Interviewer: The starting design is an antibody Fv against the chaperone protein Skp from Gammaproteobacteria.

The target sequence is: MIVLMQVWGMLAGMTSALADEQGAALSRIGFVDIPYLIDRAPQALEAEQRLETEFAPRQSELELQRAQLAELTARLADASLELQEVEITQLDRETRGLERRIKRNEQDFREELNIQKNNEFKNVRILVLEAIAQFGKQQDYDLIVSDGVLFANKRIDVTERILESLVRENSRLKSAN

The starting design is: VH: QVQLQESGPGLVKPSETLSLTCTVSGFVVLIYDSHWVRQAPGKGLEWLGVIYGELNTIYNTPFTSRLTISVDTSKNQFSLKLSSVTAADTAVYYCARASIDVIDHWGQGTLVTVSS VL: EIVLTQSPDFQSVTPKEKVTITCRASQSIGHALHWYQQKPDQSPKLLIKHISDLQSGIPSRFSGSGSGTDFTLTINSLEAEDAATYYCQQVYSYILTFGQGTKLEIK

Co-folded model of the target and the binder:
């Protein structure tokens, strides 16, 4: 009976002290170079591969159209072909029409490629930010900073450690699929 | 197949502008970063600069006043201009492609001699 | 500017031996280091990216290691075809730099 009363009092004191000690933990601050991470993440390489798949056929079509324009232009310039006046007029119209289509298609290609490239790397940025948050939680960081940093010791720079986790996560997702 | 090929004059007179073109095939130039690197005879590799996107350039510090790198997306080409050349600019010039931050494909290289 | 210093500048080696080439950076560069091989009269070729990632098509006798400021390229059991100049490259800075090169010759 005496032993039970002593144990109860000790447990009450211990729980209060443990709560106070956990509140005094050391601050862990990390630095991350987000642009560097985005540029080196394997997910960025995969984004490049998707862009090639979507835009390489369109680049080939533009190259074909430019070759067609060069042929038409050469025919107009070749006096040895002795073209009739109606043939010259039709060829000139066809050449000018193709030139306008190529110019429009080149502008559309550049605009669409830039938009899609921006979307792809926006998605890579989202994945990088999620990896930073996961790293901070798993490693008990209190704060990880990126912008407005004038100085950071190398020992608090977690950029390469987070890159390693992006590499591991990328390998895991490719295996699951 | 990813391929890069340098072209341009092999002989340039002092004080003139060195001009080279890199013609690429097997990839869309605008997707990747386009680099120029040179190597003086018997010397190491010297990075000159990069263009990414259509207009974003970074040049190595000694070349910031003389170097222009540009891309022609419609021709799938990029180019180098180096003004006010001297004998010290005699080198083999390489164009190269980078996937992200890794130069993974190089052109064959072209020797440019600066001589009167 | 981040300076990369390679050692040795030159090494004459017997086939089948293990070869070690070092690269020291003037500041910490994390994993932002690549290795290139340049055979005589050829373009450089990527060997290893991000310290230790072997490029596709490169023989497994090549390996890389290191961290921070000190990096190593190793050739386990040198072959005659490995006679070349080897360069490290850093991509930590937006201004890229190469090491001065290490030339390997066969005895």
């Amino acid at each position: 009976m005496i032993v039970l009363m002593q144990v109860w009092g000790m447990l009450a004191g211990m729980t209060s002290a443990l709560a106070d000690e956990q509140g005094a933990a050391l601050s862990r601050i990390g630095f991350v170079d987000i642009p560097y991470l985005i540029d080196r993440a394997p997910q960025a390489l995969e984004a490049e591969q998707r862009l090639e798949t979507e835009f390489a056929p369109r680049q080939s079509e533009l190259e074909l159209q430019r070759a067609q324009l060069a042929e038409l232009t050469a025919r107009l310039a070749d006096a040895s072909l002795e073209l009739q006046e109606v043939e010259i007029t039709q060829l000139d119209r066809e050449t000018r029409g193709l030139e306008r289509r190529i110019k429009r298609n080149e502008q559309d290609f550049r605009e669409e490629l830039n938009i899609q490239k921006n979307n792809e790397f926006k998605n890579v940025r989202i994945l990088v930010l999620e990896a930073i948050a996961q790293f901070g939680k798993q490693q008990d960081y209190d704060l990880i900073v990126s912008d407005g940093v004038l100085f950071a010791n190398k020992r608090i720079d977690v950029t390469e450690r987070i890159l390693e986790s992006l590499v591991r996560e990328n390998s895991r997702l490719k295996s699951a699929n | 197949q990813v391929q890069l090929q340098e072209s341009g004059p092999g002989l340039v007179k002092p004080s003139e502008t060195l001009s080279l073109t890199c013609t690429v095939s097997g990839f869309v130039v605008l997707i990747y970063d386009s680099h120029w690197v040179r190597q003086a005879p018997g010397k190491g590799l010297e990075w000159l600069g990069v263009i990414y996107g259509e207009l974003n350039t970074i040049y190595n510090t000694p070349f910031t006043s003389r170097l222009t790198i540009s891309v022609d997306t419609s021709k799938n080409q990029f180019s180098l201009k180096l003004s006010s050349v001297t004998a010290a600019d005699t080198a083999v010039y390489y164009c190269a492609r980078a996937s992200i931050d890794v130069i993974d494909h190089w052109g064959q290289g072209t020797l440019v001699t600066v001589s009167s | 500017e981040i300076v990369l210093t390679q050692s040795p500048d030159f090494q004459s080696v017997t086939p089948k031996e293990k070869v070690t080439i070092t690269c020291r950076a003037s500041q910490s560069i994390g994993h932002a280091l690549h290795w290139y091989q340049q055979k005589p009269d050829q373009s450089p070729k990527l060997l290893i990216k991000h310290i230790s990632d072997l490029q596709s098509g490169i023989p497994s006798r090549f390996s890389g290691s290191g961290s921070g400021t000190d990096f190593t390229l190793t050739i386990n059991s040198l072959e005659a075809e490995d006679a070349a100049t080897y360069y490290c490259q850093q991509v930590y800075s937006y201004i890229l730099t190469f090491g001065q090169g290490t030339k390997l010759e066969i005895k």

How does it sit on Skp?

Designer: All structures and binding effects here come from computation, not measurement. Numbering runs sequentially along each chain, not by an antibody scheme.

The site is mostly helical. In CDR-H1, VH Val28, Leu30 and Ile31 cover a patch that includes Skp Leu51, Phe109 and Leu113, with backbone hydrogen bonds to Skp Glu52 and Lys117. CDR-H2 reaches Skp Arg110, while CDR-H3 lies along Skp Asp39, Arg40, Ala44 and Glu48. The VH framework and the VL loops add contacts of their own.

Interviewer: What happens with the replacement VH p.Ile31Tyr?

Designer: That candidate is expected to be a much weaker binder than the start. VH Ile31 nestles among Skp Glu48, Leu51, Glu52 and Leu113, with its backbone bonded to Skp Lys117. Tyrosine may be too bulky for that space, though the variant has no reliable pose to confirm it.

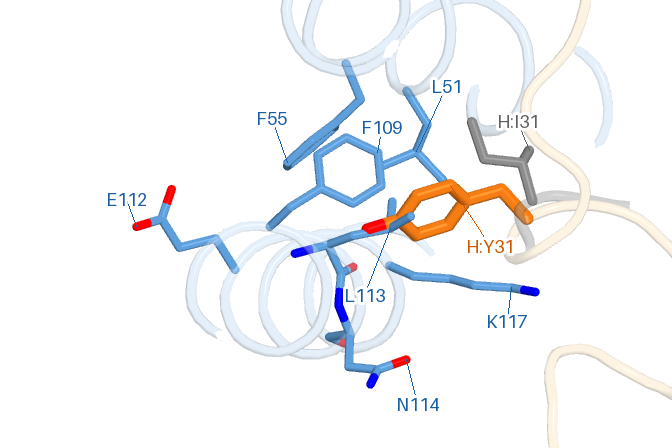
VH p.Ile31Tyr is laid onto the earlier pose near Skp Leu51, Leu113 and Lys117, with the old side chain gray, the new one orange and target residues blue. Dashes in these pictures mark polar contacts in a single prediction; some don't hold up in repeat predictions, and the text doesn't count them.

Interviewer: And VH p.Val28Thr, in the same loop?

Designer: It is predicted to be strongly deleterious. The valine rests against Skp Ala56, Gln59 and Phe109, and its backbone bonds to Skp Glu52. Threonine has a similar shape, so its hydroxyl may be unwelcome in this partly nonpolar spot. The new contacts are uncertain.

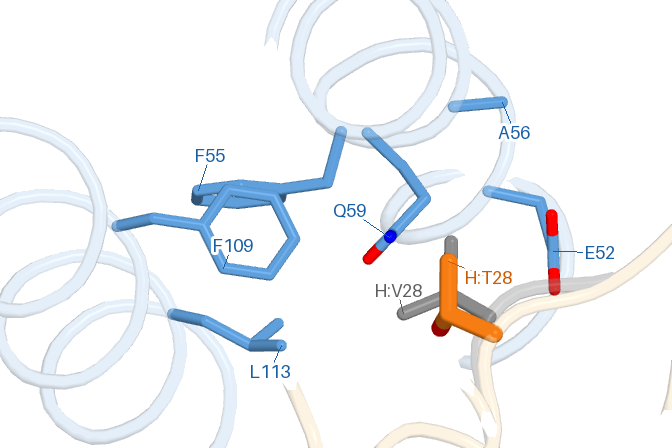
VH p.Val28Thr is overlaid on the earlier pose beside Skp Glu52, Ala56, Gln59 and Phe109.

Interviewer: In CDR-H3, how does VH p.Ser99Ala fare?

Designer: A far weaker binder is expected. The serine hydrogen-bonds to Skp Glu48, and alanine has no hydroxyl to offer that carboxylate. This suggests the bond matters, although the candidate cannot be placed with confidence.

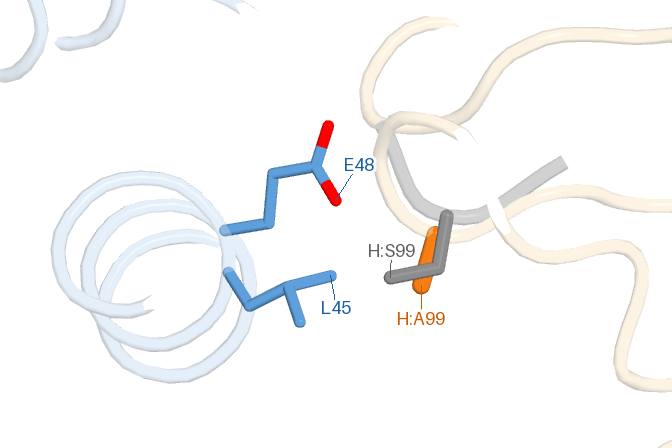
VH p.Ser99Ala is shown with Skp Leu45 and Glu48.

Interviewer: What about VH p.Ser99Thr?

Designer: This too is predicted to be strongly deleterious, so the start remains the running best. Threonine could in principle keep the bond to Skp Glu48, but no dependable pose emerges. Taken with alanine, it suggests a position that needs a hydroxyl and has little room for an extra methyl.

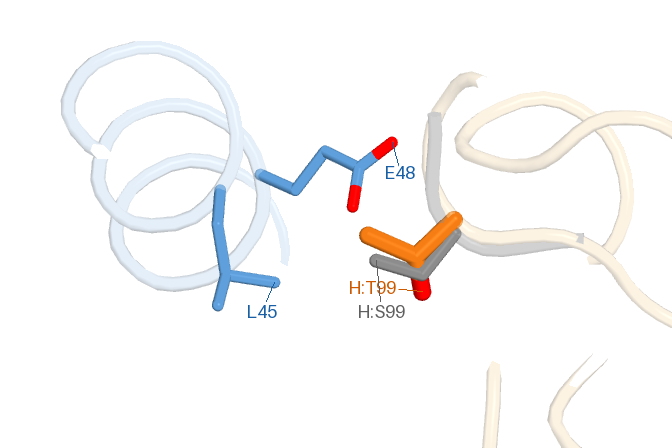
VH p.Ser99Thr is superimposed on the earlier pose next to Skp Leu45 and Glu48.

Interviewer: Further along that loop, what does VH p.Asp101Ser do?

Designer: It is predicted to be beneficial, and this candidate becomes the running best. The aspartate forms a salt bridge with Skp Arg40, whereas serine hydrogen-bonds to Skp Asp39 through both side chain and backbone. VH Ile100 also gains contact with Skp Ile38. A small neutral donor probably sits more comfortably beside the target's Asp39 than another acid does.

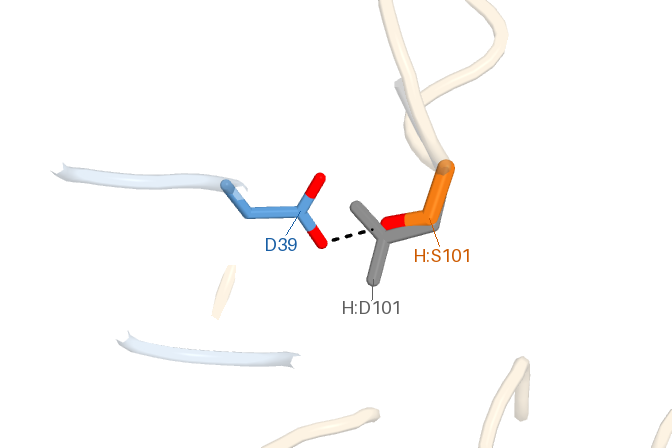
VH p.Asp101Ser appears beside Skp Asp39, with the old binder laid onto the new pose.

Interviewer: With that carried forward, what about VL p.Asp53Ser?

Designer: The candidate is expected to be a weaker binder than the running best. This CDR-L2 aspartate forms a salt bridge with Skp Arg40, and serine keeps only a hydrogen bond, so the charge appears useful here. Nearby, VH Ser101 loses its backbone bond to Skp Asp39, and VH Ile100 trades Skp Ile38 for Glu48.

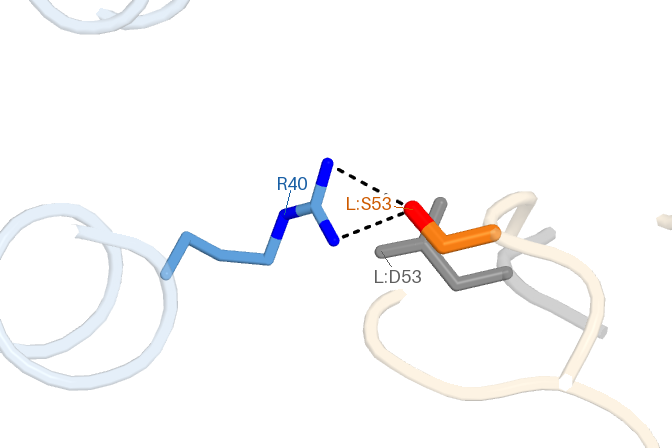
VL p.Asp53Ser is shown with Skp Arg40.

Interviewer: Back in CDR-H1, how does VH p.Tyr32Ser compare?

Designer: The replacement is predicted to be deleterious. Tyrosine lies against Skp Glu48 and Glu52 and hydrogen-bonds to the latter, while serine only bonds to Skp Glu48. The pose shifts, adding some contacts but breaking hydrogen bonds to Skp Asn114 and Arg66 and bringing VH Asp72 near the like-charged Skp Glu106. The ring may help hold the binder in position.

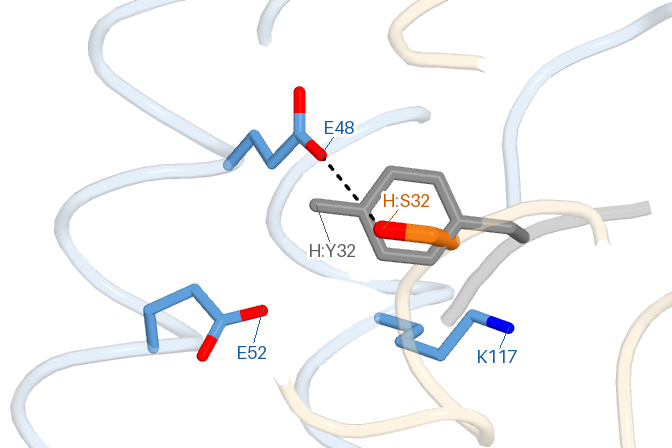
VH p.Tyr32Ser is drawn with Skp Glu48, Glu52 and Lys117.

Interviewer: And VH p.Phe27Tyr?

Designer: That is predicted to be neutral and is not kept. Either ring at this CDR-H1 position only grazes Skp Glu52, so the added hydroxyl seems to have little to do.

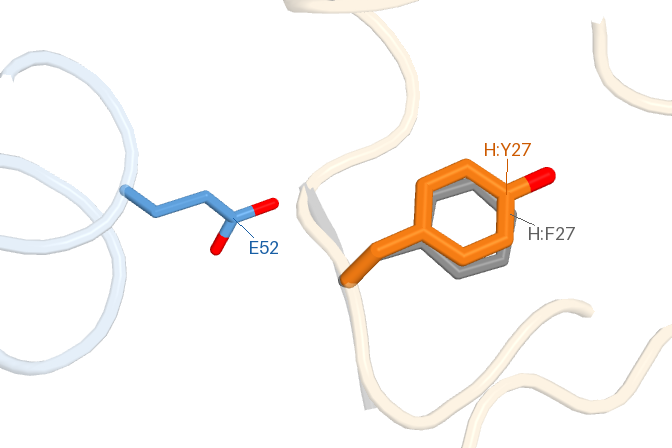
VH p.Phe27Tyr appears alongside Skp Glu52.

Interviewer: What comes of VH p.Val28Ala?

Designer: A weaker binder is expected. In the running best, valine contacts Skp Glu52 and Ala56 and makes the backbone bond to the former. With alanine the pose moves, that bond disappears, and the residue meets Skp Gln59 and Phe109 instead. VH Ile31 also loses touch with Skp Glu52. A lone methyl is probably too small to seat the loop.

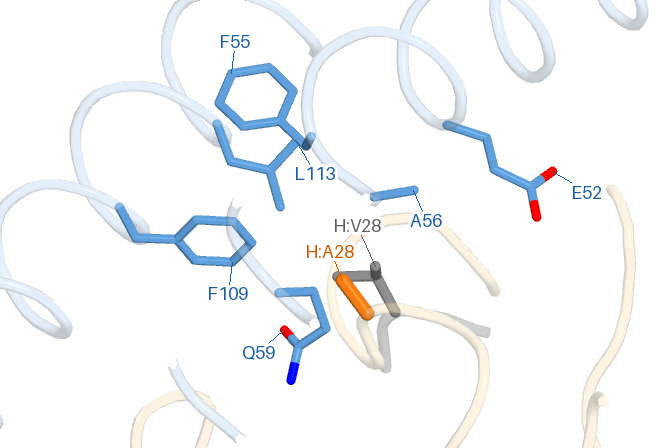
VH p.Val28Ala is shown among Skp Glu52, Ala56, Gln59 and Phe109.

Interviewer: How about VH p.Tyr32Pro?

Designer: It is predicted to be severely deleterious. Proline lacks the aromatic ring and hydroxyl that engage Skp Glu48 and Glu52, and it restricts the backbone. It may distort CDR-H1, but the pose is too uncertain to tell.

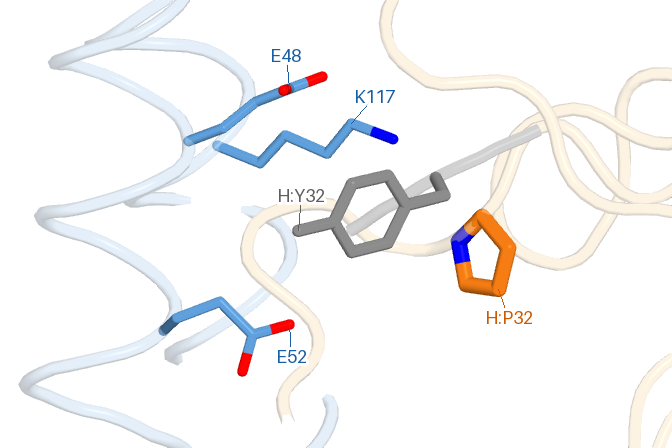
VH p.Tyr32Pro is laid onto the earlier pose near Skp Glu48, Glu52 and Lys117.

Interviewer: What is the effect of VH p.Phe27Asn?

Designer: Binding is expected to stay about the same, and the running best stands. Like phenylalanine, asparagine merely brushes Skp Glu52, and it also skims Skp Gln59. Some contacts change elsewhere, including loss of the VH Ser101 backbone bond to Skp Asp39, with no evident net cost. An aromatic ring seems optional here.

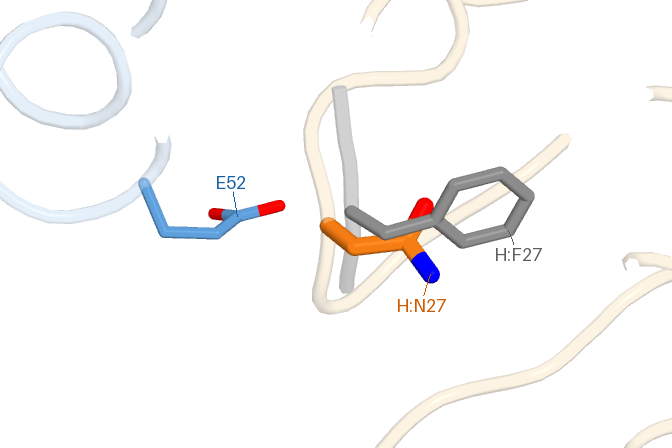
VH p.Phe27Asn is drawn beside Skp Glu52.

Interviewer: In CDR-H3, what about VH p.Ile100Leu?

Designer: This candidate is expected to be a stronger binder and takes over as the running best. Isoleucine contacts Skp Ile38, Asp39, Ala44 and Phe121, while leucine retains only Skp Asp39 and Phe121. The contacts therefore do not explain the gain, though leucine's different branching may fit with less strain.

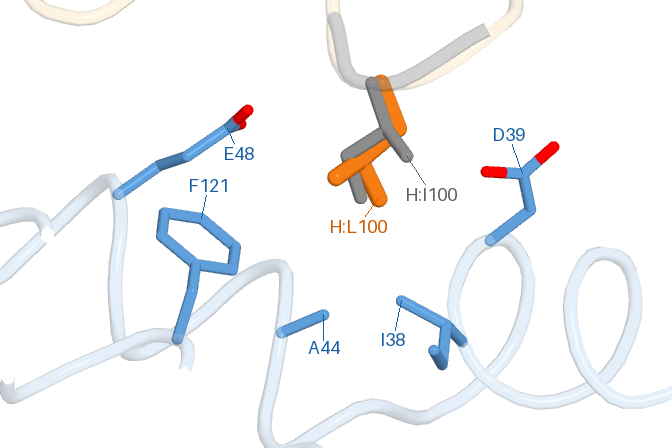
VH p.Ile100Leu is shown with Skp Ile38, Asp39, Ala44, Glu48 and Phe121.

Interviewer: On that background, how does VH p.Val28Tyr do?

Designer: It is expected to be a much weaker binder. Tyrosine reaches Skp Gln59, Phe109 and Leu113 but gives up valine's contacts with Skp Glu52 and Ala56, including the backbone bond. In the framework, VH Thr73, Ser74 and Asn76 lose contacts with Skp Phe109, Glu106 and Gln59, respectively. The large ring plausibly props the surfaces apart.

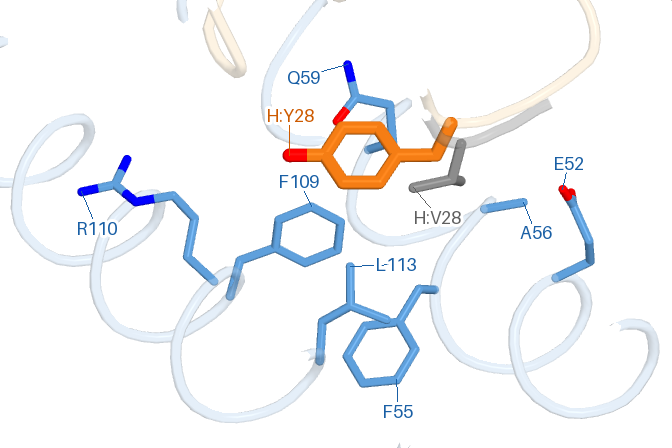
VH p.Val28Tyr appears among Skp Glu52, Ala56, Gln59, Phe109 and Leu113.

Interviewer: And VH p.Glu54Asp, in CDR-H2?

Designer: The replacement is predicted to be beneficial and is carried forward. Glutamate makes a salt bridge with Skp Arg110 and a hydrogen bond to Skp Asn114, whereas the shorter aspartate only just reaches the latter. VH Leu30 leaves Skp Leu113 and Lys117 for Phe109 and Arg110, VH Val28 gains Skp Gln59, and VH Ser101 loses a hydrogen bond to Skp Asp39. The aspartate's own contacts cannot account for the gain, which may come from CDR-H1 resettling.

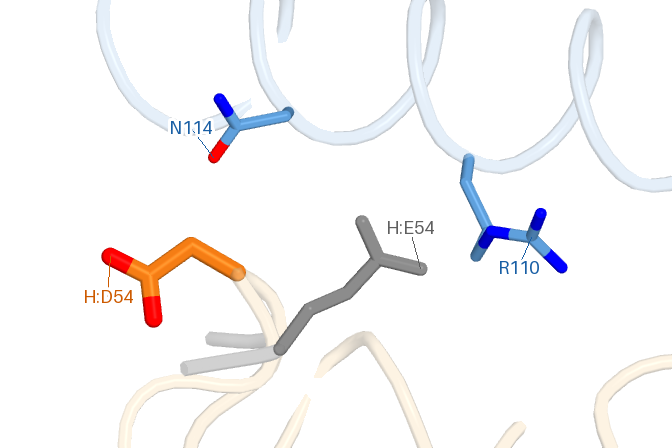
VH p.Glu54Asp is drawn with Skp Arg110 and Asn114.

Interviewer: Which candidate ranks highest overall?

Designer: The one combining VH p.Asp101Ser, p.Ile100Leu and p.Glu54Asp. It is expected to be a much stronger binder than the start, and its interface is modelled with confidence.

Its sequence is: VH: QVQLQESGPGLVKPSETLSLTCTVSGFVVLIYDSHWVRQAPGKGLEWLGVIYGDLNTIYNTPFTSRLTISVDTSKNQFSLKLSSVTAADTAVYYCARASLSVIDHWGQGTLVTVSS VL: EIVLTQSPDFQSVTPKEKVTITCRASQSIGHALHWYQQKPDQSPKLLIKHISDLQSGIPSRFSGSGSGTDFTLTINSLEAEDAATYYCQQVYSYILTFGQGTKLEIK

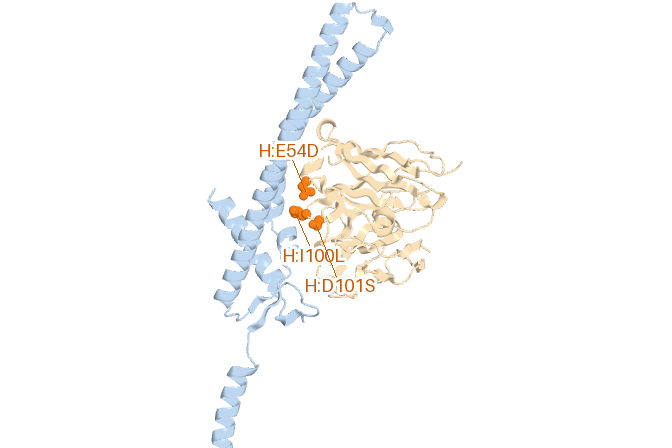
The whole final complex shows Skp in pale blue and the binder in pale orange, with side chains that differ from the start as orange spheres.

Interviewer: So what does Skp want from a binder?

Designer: The predictions favor a closely fitted CDR-H1. That means a medium-sized nonpolar valine at VH 28, isoleucine at VH 31 against Skp Leu51 and Leu113, and tyrosine at VH 32 across Skp Glu48 and Glu52. In CDR-H3 they favor a small hydroxyl at VH 99 for Skp Glu48, leucine at VH 100 against Skp Phe121, and serine over aspartate at VH 101. An acid at VL 53 suits Skp Arg40, while VH 54 does better with the shorter acid. VH 27 tolerates both replacements tried.

They disfavor shrinking, enlarging or adding polarity to VH Val28, putting a bulky ring at VH 31, removing the aromatic ring at VH 32, and even conservative changes to VH Ser99. Salt bridges need judging individually: losing the one at VL 53 is predicted to weaken binding, yet the favored replacements at VH 54 and VH 101 each give one up.